The starting design is a nanobody that sits against a fish Regulator of G-protein signaling 3, reaching across helices and neighbouring loops with all three CDRs and part of its framework.

Target sequence: MKNRLAFLRRRNESPGSTPSGKLDKTMKSVKPTPEEALKWGESLDKLLVHKYGLAAFRAFLRTEFSEENLEFWLACEDYKKIKSQSKMASKAKKIFAEYIAIQSCKEVNLDSYTREHTKENLQNITRSCFDLAQRRIYGLMEKDSYPRFLRSELYMDLVNQKKASTTSTASSS

Starting nanobody: QVQLQESGGGLVQAGGSLRLSCAVSGITVSNVLAYWYRQAPGKQRELVAIIRYFDKTGYADSAKGRFTISRDNTKNTVYLQMDNLKPEDTAVYYCNANLQNEEYWGQGTQVTVSS

Modelled complex:
Amino acid sequence: MKNRLAFLRRRNESPGSTPSGKLDKTMKSVKPTPEEALKWGESLDKLLVHKYGLAAFRAFLRTEFSEENLEFWLACEDYKKIKSQSKMASKAKKIFAEYIAIQSCKEVNLDSYTREHTKENLQNITRSCFDLAQRRIYGLMEKDSYPRFLRSELYMDLVNQKKASTTSTASSS
Amino acid sequence: QVQLQESGGGLVQAGGSLRLSCAVSGITVSNVLAYWYRQAPGKQRELVAIIRYFDKTGYADSAKGRFTISRDNTKNTVYLQMDNLKPEDTAVYYCNANLQNEEYWGQGTQVTVSS
Repeated sequence: MKNRLAFLRRRNESPGSTPSGKLDKTMKSVKPTPEEALKWGESLDKLLVHKYGLAAFRAFLRTEFSEENLEFWLACEDYKKIKSQSKMASKAKKIFAEYIAIQSCKEVNLDSYTREHTKENLQNITRSCFDLAQRRIYGLMEKDSYPRFLRSELYMDLVNQKKASTTSTASSS
Repeated sequence: QVQLQESGGGLVQAGGSLRLSCAVSGITVSNVLAYWYRQAPGKQRELVAIIRYFDKTGYADSAKGRFTISRDNTKNTVYLQMDNLKPEDTAVYYCNANLQNEEYWGQGTQVTVSS
């Protein structure tokens, strides 16, 4: 992850909407219940569709230097929602350059067959151009990062939500 | 039966180099996800480097540019080349491998970097 410039481009590009985190912070994060967090353990799909679950998994992947896999998967989901053919073609080229091209700034972990297959798809861009690559990256997360996330302190704290910190706060006042 | 055995640790002065080895038996190293972790006294274990399928690598910020993870399929061994070592790199280094949702750990090798 030495490509800090590409990392900055991938982050929020809206200068006027930077969350300061001080008194200007107008929203509260809604913590999941233990029951909601338990459901994430049933499948990776259930983790990824939950707003807090997705954020937790992203944070976990950062600690393992593999956030690009999730970012690619999400970019492919957004790609499939594009209605304009010209915007789809433009986005496909950007996704390929950022995530698929060899030595790209956020190169995801693909075999050479899948990479070449995806490159060939760019000659006739369709909504399905990244489907194979997306399934491969999903499979890698499902068999590698996802099981470790379920064993992480981050996830276990959400599932077991002990009241030790709440009790400690109440008693110290 | 899968076993991981680290070696190559020791005492080295700052600026020096060490190469850690993780000899793997019971599975083929070319098909595993392999990791190097370290744990300094009084600190939590931290991931230092990872080598994934198709040899994609990743590094902690503290290791980038100084450490290189690799594997040698003919020796069934995973390596961590550590260059320009600093006193803050002093830790026990652990090899870790994942195959089919099973996680395997070595016993660790001590690295001590003197100032």

Numbering runs sequentially along each chain, not by an antibody scheme. The structures and every effect on binding are computed, not measured, and reflect how a structure prediction model judges the interface.

In CDR1, Leu33 and Tyr35 meet target Asp144, and Tyr35 also hydrogen bonds to target Arg148. CDR2 lies along the target's Asn109 loop, with Lys56 forming a salt bridge to target Glu68. Framework Leu47 rests on target Glu64 and Phe65, while Glu103 in CDR3 pairs with target Arg151. Each design below adds mutations to the working design, the best nanobody so far.

What happens with Asn31 to Asp, Leu33 to Ile, Tyr53 to His and Leu99 to Tyr?

Prediction: Binding is essentially unchanged, so the starting design stays. The pose shifts, but Ile33 still touches target Asp144. His53 gains a hydrogen bond to that aspartate and lacks the tyrosine's contact with target Lys143. Binder positions 31 and 99 make no lasting contact either way.

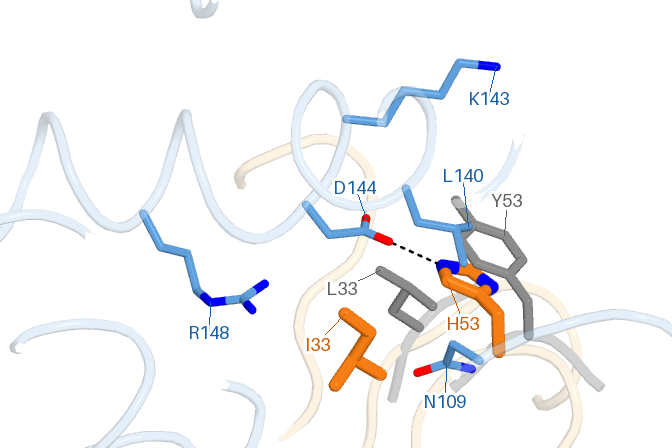
Tyr53 to His and Leu33 to Ile near target Asn109 and Asp144, with old side chains gray, new ones orange and target residues blue. Here and below, any dashes link polar atoms that lie close in one sampled model; only those that persist from model to model count as bonds in the text.

What does Glu103 to Leu do in CDR3?

Prediction: The modelled interaction gets weaker, and the nanobody has no reliable placement. Leucine cannot replace the salt bridge to target Arg151, probably leaving that positive charge without a partner. Glu103 stays.

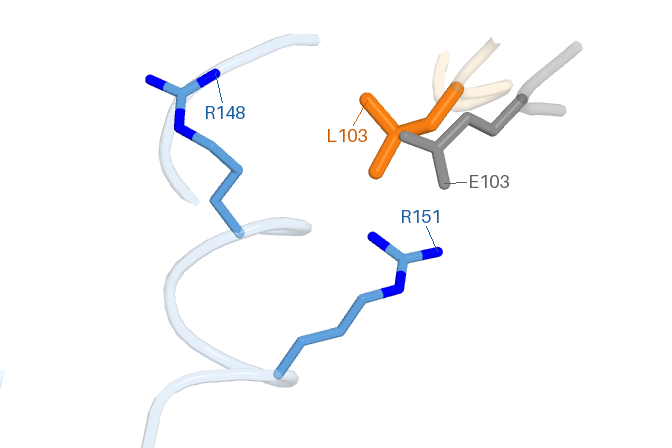
Glu103 to Leu beside target Arg148 and Arg151.

How about Leu33 to Val in CDR1?

Prediction: Binding is much stronger, and this becomes the working design. Both side chains rest against target Asp144, so the contacts do not explain the gain. The shorter valine may simply fit the space better.

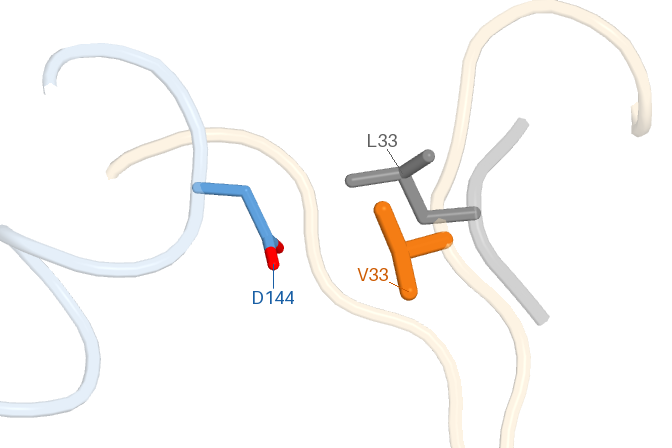
Leu33 to Val beside target Asp144.

What follows from Tyr35 to Gln, Arg52 to Asn, Phe54 to Ile and Asn98 to Gln?

Prediction: This design comes out far behind, with no dependable pose. In the working design, Tyr35 and Asn98 hydrogen bond to target Arg148, Arg52 to the backbone of target Phe65, and Phe54 covers the target's Asn109 loop. With so much altered, no single mutation can be blamed.

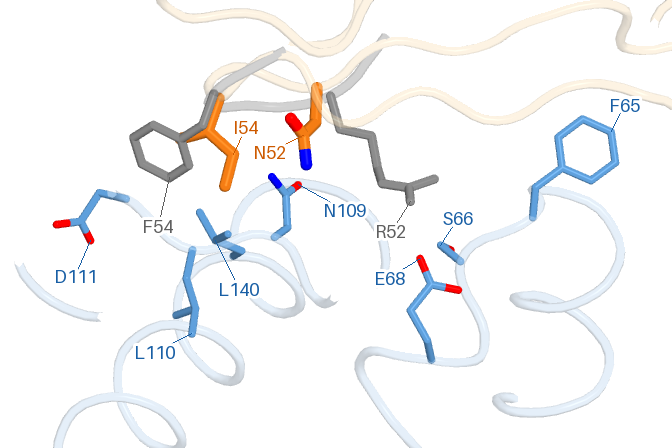
Arg52 to Asn and Phe54 to Ile on the earlier pose, near target Phe65 and Asn109.

And Phe54 to Leu by itself?

Prediction: It scores below the working design. Leucine still touches target Leu110 and Asp111 but loses Asn109, and extra packing of binder Glu103 on target Arg151 does not compensate. A broad, flat ring seems to cover this loop better.

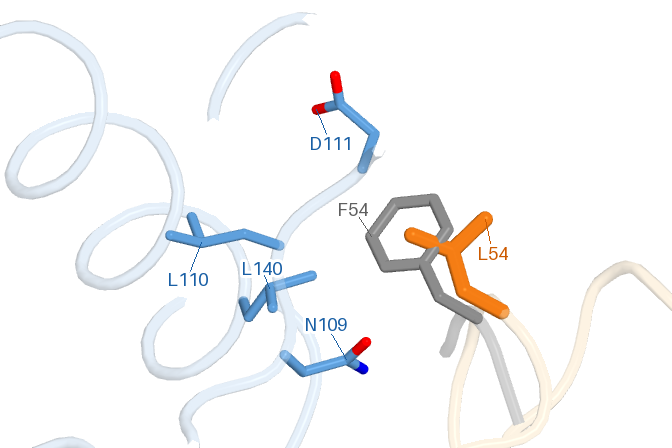
Phe54 to Leu against target Asn109, Leu110 and Asp111.

How does Phe54 to Thr fare with Asn101 to Tyr?

Prediction: Binding is much weaker, and the placement is uncertain. Threonine offers little of the ring's packing surface. Asn101 in CDR3 normally rests on target Pro147 and bonds through its backbone to target Arg151, an arrangement that bulky tyrosine may disturb.

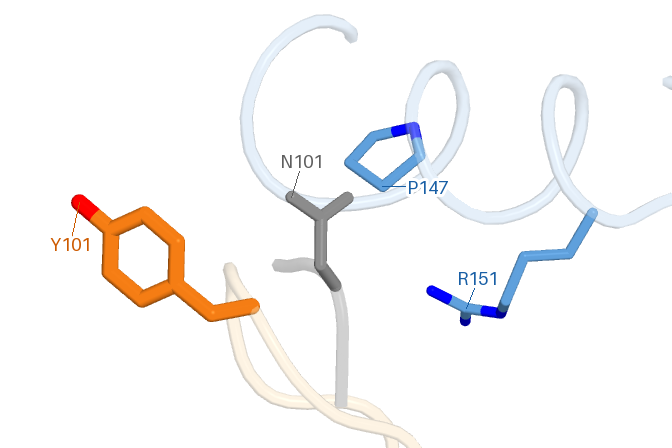
Asn101 to Tyr on the earlier pose, near target Pro147 and Arg151.

What about Tyr53 to Ser, Phe54 to Leu, Asn98 to Arg and Asn101 to Leu?

Prediction: The design falls far behind, without a trustworthy pose. CDR2 gives up the rings that lie on target Leu140, Lys143 and the Asn109 loop. Arg98 also brings positive charge to where asparagine bonded with target Arg148 and Arg151, which plausibly causes repulsion.

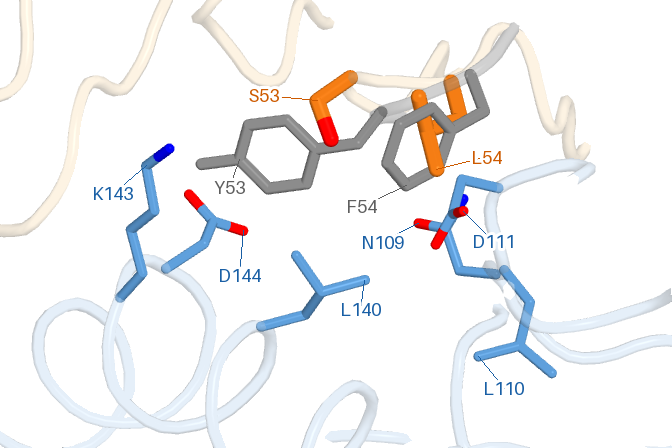
Phe54 to Leu and Tyr53 to Ser on the earlier pose, near target Asn109 and Leu140.

What comes of Phe54 to Arg with Glu103 to Arg?

Prediction: The modelled interaction weakens sharply, and no clear pose emerges. In the working design, Glu103 forms salt bridges with target Arg148 and Arg151, so reversing its charge likely turns attraction into repulsion. CDR2 loses the Phe54 ring as well.

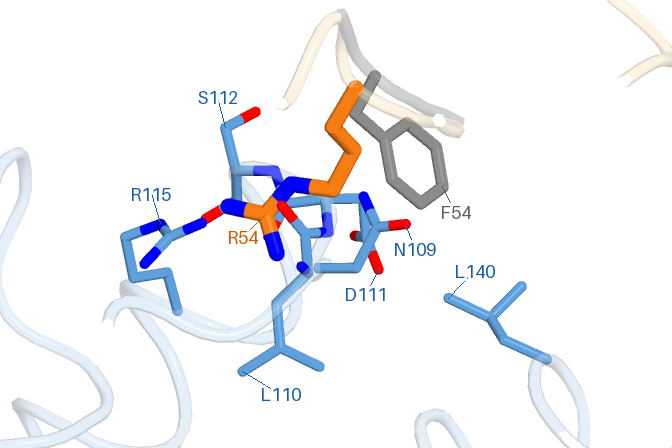
Phe54 to Arg on the earlier pose, near target Asn109, Leu110 and Asp111.

Where do Tyr35 to Phe, Asn96 to Glu, Asn98 to Lys and Asn101 to Leu lead?

Prediction: The design scores far below the working one and cannot be placed reliably. Tyr35, Asn96 and Asn98 all hydrogen bond to target Arg148 beforehand. Phenylalanine lacks the hydroxyl and lysine adds a like charge, so the combination probably breaks up this polar network.

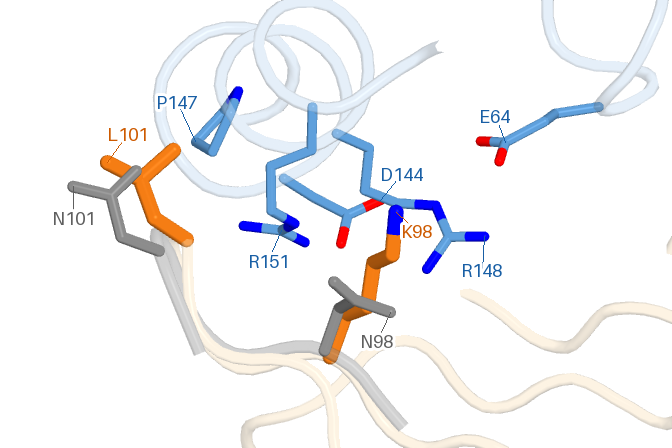
Asn98 to Lys and Asn101 to Leu on the earlier pose, near target Pro147, Arg148 and Arg151.

What is the effect of Tyr53 to His, Phe54 to Tyr, Glu102 to Arg and Glu103 to Ser?

Prediction: Binding is far weaker. His53 and Tyr54 keep most CDR2 contacts, but Ser103 only grazes target Arg151 and the salt bridges at that position vanish. Arg102, like the glutamate before it, has no stable contact, though it makes CDR3 more positive near the target's arginines.

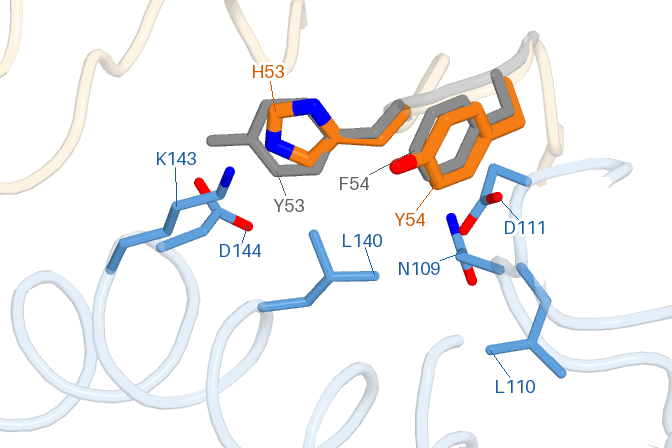
Phe54 to Tyr and Tyr53 to His near target Asn109, Asp111 and Leu140.

How do Asn96 to Trp and Glu103 to Trp play out?

Prediction: This design lands well behind, in a shifted pose. Both tryptophans lean on target Pro15, and Trp103 also on target Arg148, but their predecessors' polar bonds are gone. Binder Val33 leaves target Asp144, while Tyr35 and Tyr37 lose contacts with Arg148. The large rings appear to displace the nanobody.

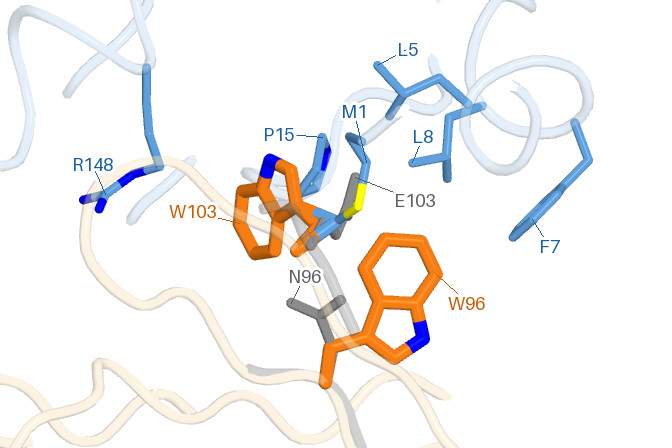
Glu103 to Trp and Asn96 to Trp near target Pro15 and Arg148, with the old binder laid onto the new pose.

What about Phe54 to Arg, Tyr59 to Trp, Asn96 to Glu and Asn101 to Asp?

Prediction: The modelled interaction is much weaker, with no settled pose. Tyr59 only brushed target Phe65, whereas Asn96 bonded to target Arg148 and Asn101 sat on target Pro147. Added acids do not rescue a design lacking the Phe54 ring, though their own effects cannot be separated.

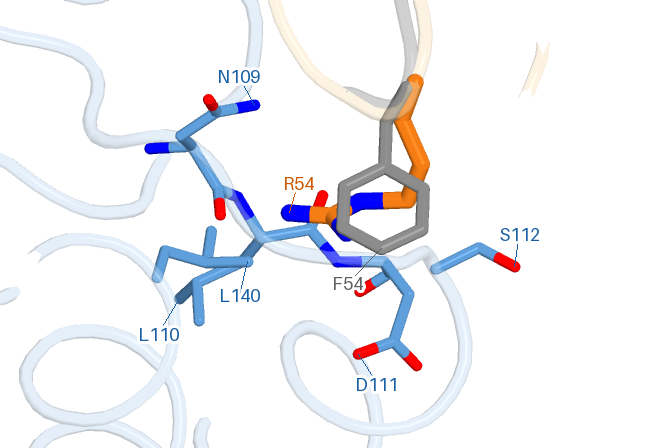
Phe54 to Arg on the earlier pose, near target Asn109, Asp111 and Leu140.

What do Tyr53 to His and Phe54 to Tyr do as a pair?

Prediction: The pair comes out ahead and joins Val33 in the working design. His53 keeps the backbone bond to target Asn109 and the packing on target Leu140, trading contact with target Lys143 for a hydrogen bond to Asp144. Tyr54 preserves the ring on the target loop. The earlier loss with this pair therefore points to the accompanying Arg102 and Ser103.

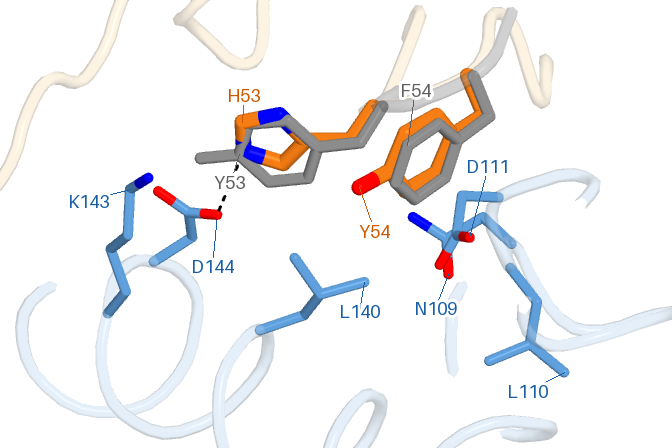
Tyr53 to His and Phe54 to Tyr near target Asn109, Leu140 and Asp144.

What happens with Ala34 to Met in CDR1?

Prediction: Binding is much weaker and the pose shifts, so Ala34 stays. Neither residue has a lasting target contact to explain this. Methionine may crowd the nanobody's interior and move its neighbours Val33 and Tyr35.

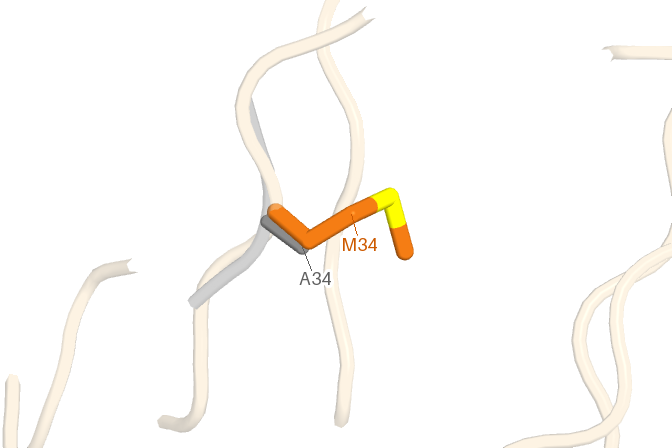
Ala34 to Met, with no target residue close enough to be drawn.

How does Tyr54 to Arg fare with Asn98 to Glu?

Prediction: The design scores far below the working one, and its pose is unreliable. Glutamate's charge should suit target Arg148 and Arg151, which Asn98 bonded to, but it may be too long. Alternatively, losing the Tyr54 ring from the target loop could account for the drop.

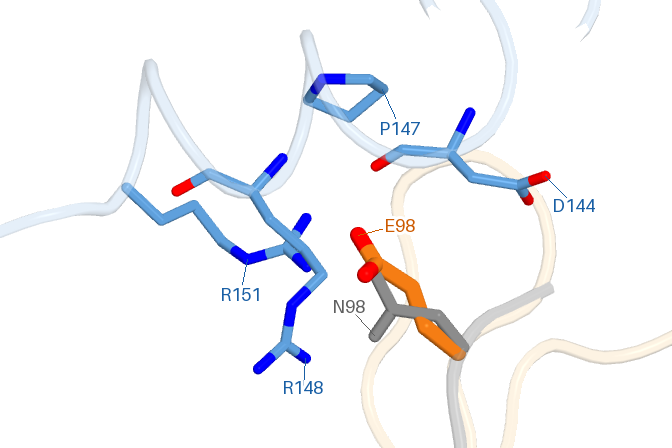
Asn98 to Glu on the earlier pose, near target Arg148 and Arg151.

What results from Ser30 to Gly, Asn98 to Asp, Leu99 to His and Glu103 to Ala?

Prediction: The modelled interaction gets stronger, and all four mutations enter the working design. Asp98 turns asparagine's hydrogen bonds into salt bridges with target Arg148 and Arg151, while Ala103 gives up its own and hardly reaches Arg151. Binder positions 30 and 99 remain without stable contacts, and framework Ala60 now meets target Phe65. Asp98 seems to take over the role of Glu103, though no design isolates it.

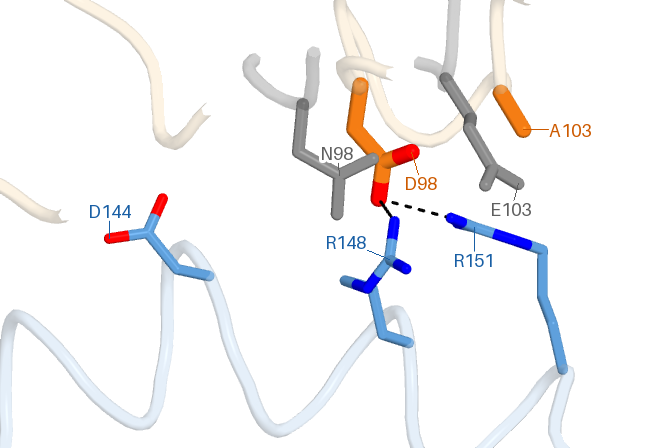
Asn98 to Asp and Glu103 to Ala beside target Arg148 and Arg151.

What does His53 to Tyr do in this setting?

Prediction: Binding is weaker, so His53 stays. Tyrosine keeps the contacts with target Asn109, Leu140 and Lys143 but lacks histidine's hydrogen bond to Asp144. Binder Tyr35 picks up a bond to that aspartate, yet binder Arg52 loses its salt bridge to target Glu68, and Ile50 and Tyr54 lose some packing. The smaller ring appears to seat CDR2 better.

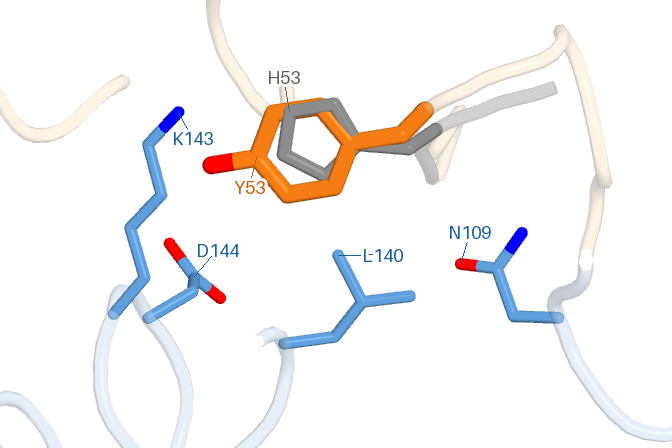
His53 to Tyr near target Asn109, Leu140, Lys143 and Asp144.

The best design overall carries Gly30, Val33, His53, Tyr54, Asp98, His99 and Ala103. Its interface is modelled with confidence, and its predicted binding is much stronger than the starting design's.

Final nanobody: QVQLQESGGGLVQAGGSLRLSCAVSGITVGNVVAYWYRQAPGKQRELVAIIRHYDKTGYADSAKGRFTISRDNTKNTVYLQMDNLKPEDTAVYYCNADHQNEAYWGQGTQVTVSS

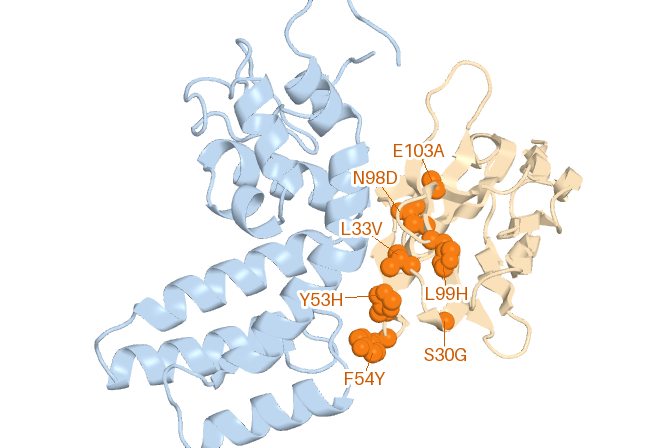
The final complex, target pale blue and binder pale orange, with side chains that differ from the start as orange spheres.

For this target, the predictions favor an acidic partner for its Arg148 and Arg151, supplied by binder Asp98 or, earlier, Glu103. Binder Tyr35, Tyr37, Asn96 and Asn101 add hydrogen bonds around these arginines. Beside target Asp144, the preference is for a compact valine at binder position 33 and a hydrogen-bonding histidine at 53, while the target's Asn109 loop suits an aromatic ring at 54. In the best design, binder Arg52 and Lys56 also pair with target Glu68, and Leu47, Ile50 and Ala60 pack around target Phe65.

The predictions argue against losing the ring at binder position 54, enlarging Ala34, putting positive or bulky residues opposite the target's arginines, and removing Glu103 without another acid to take its place.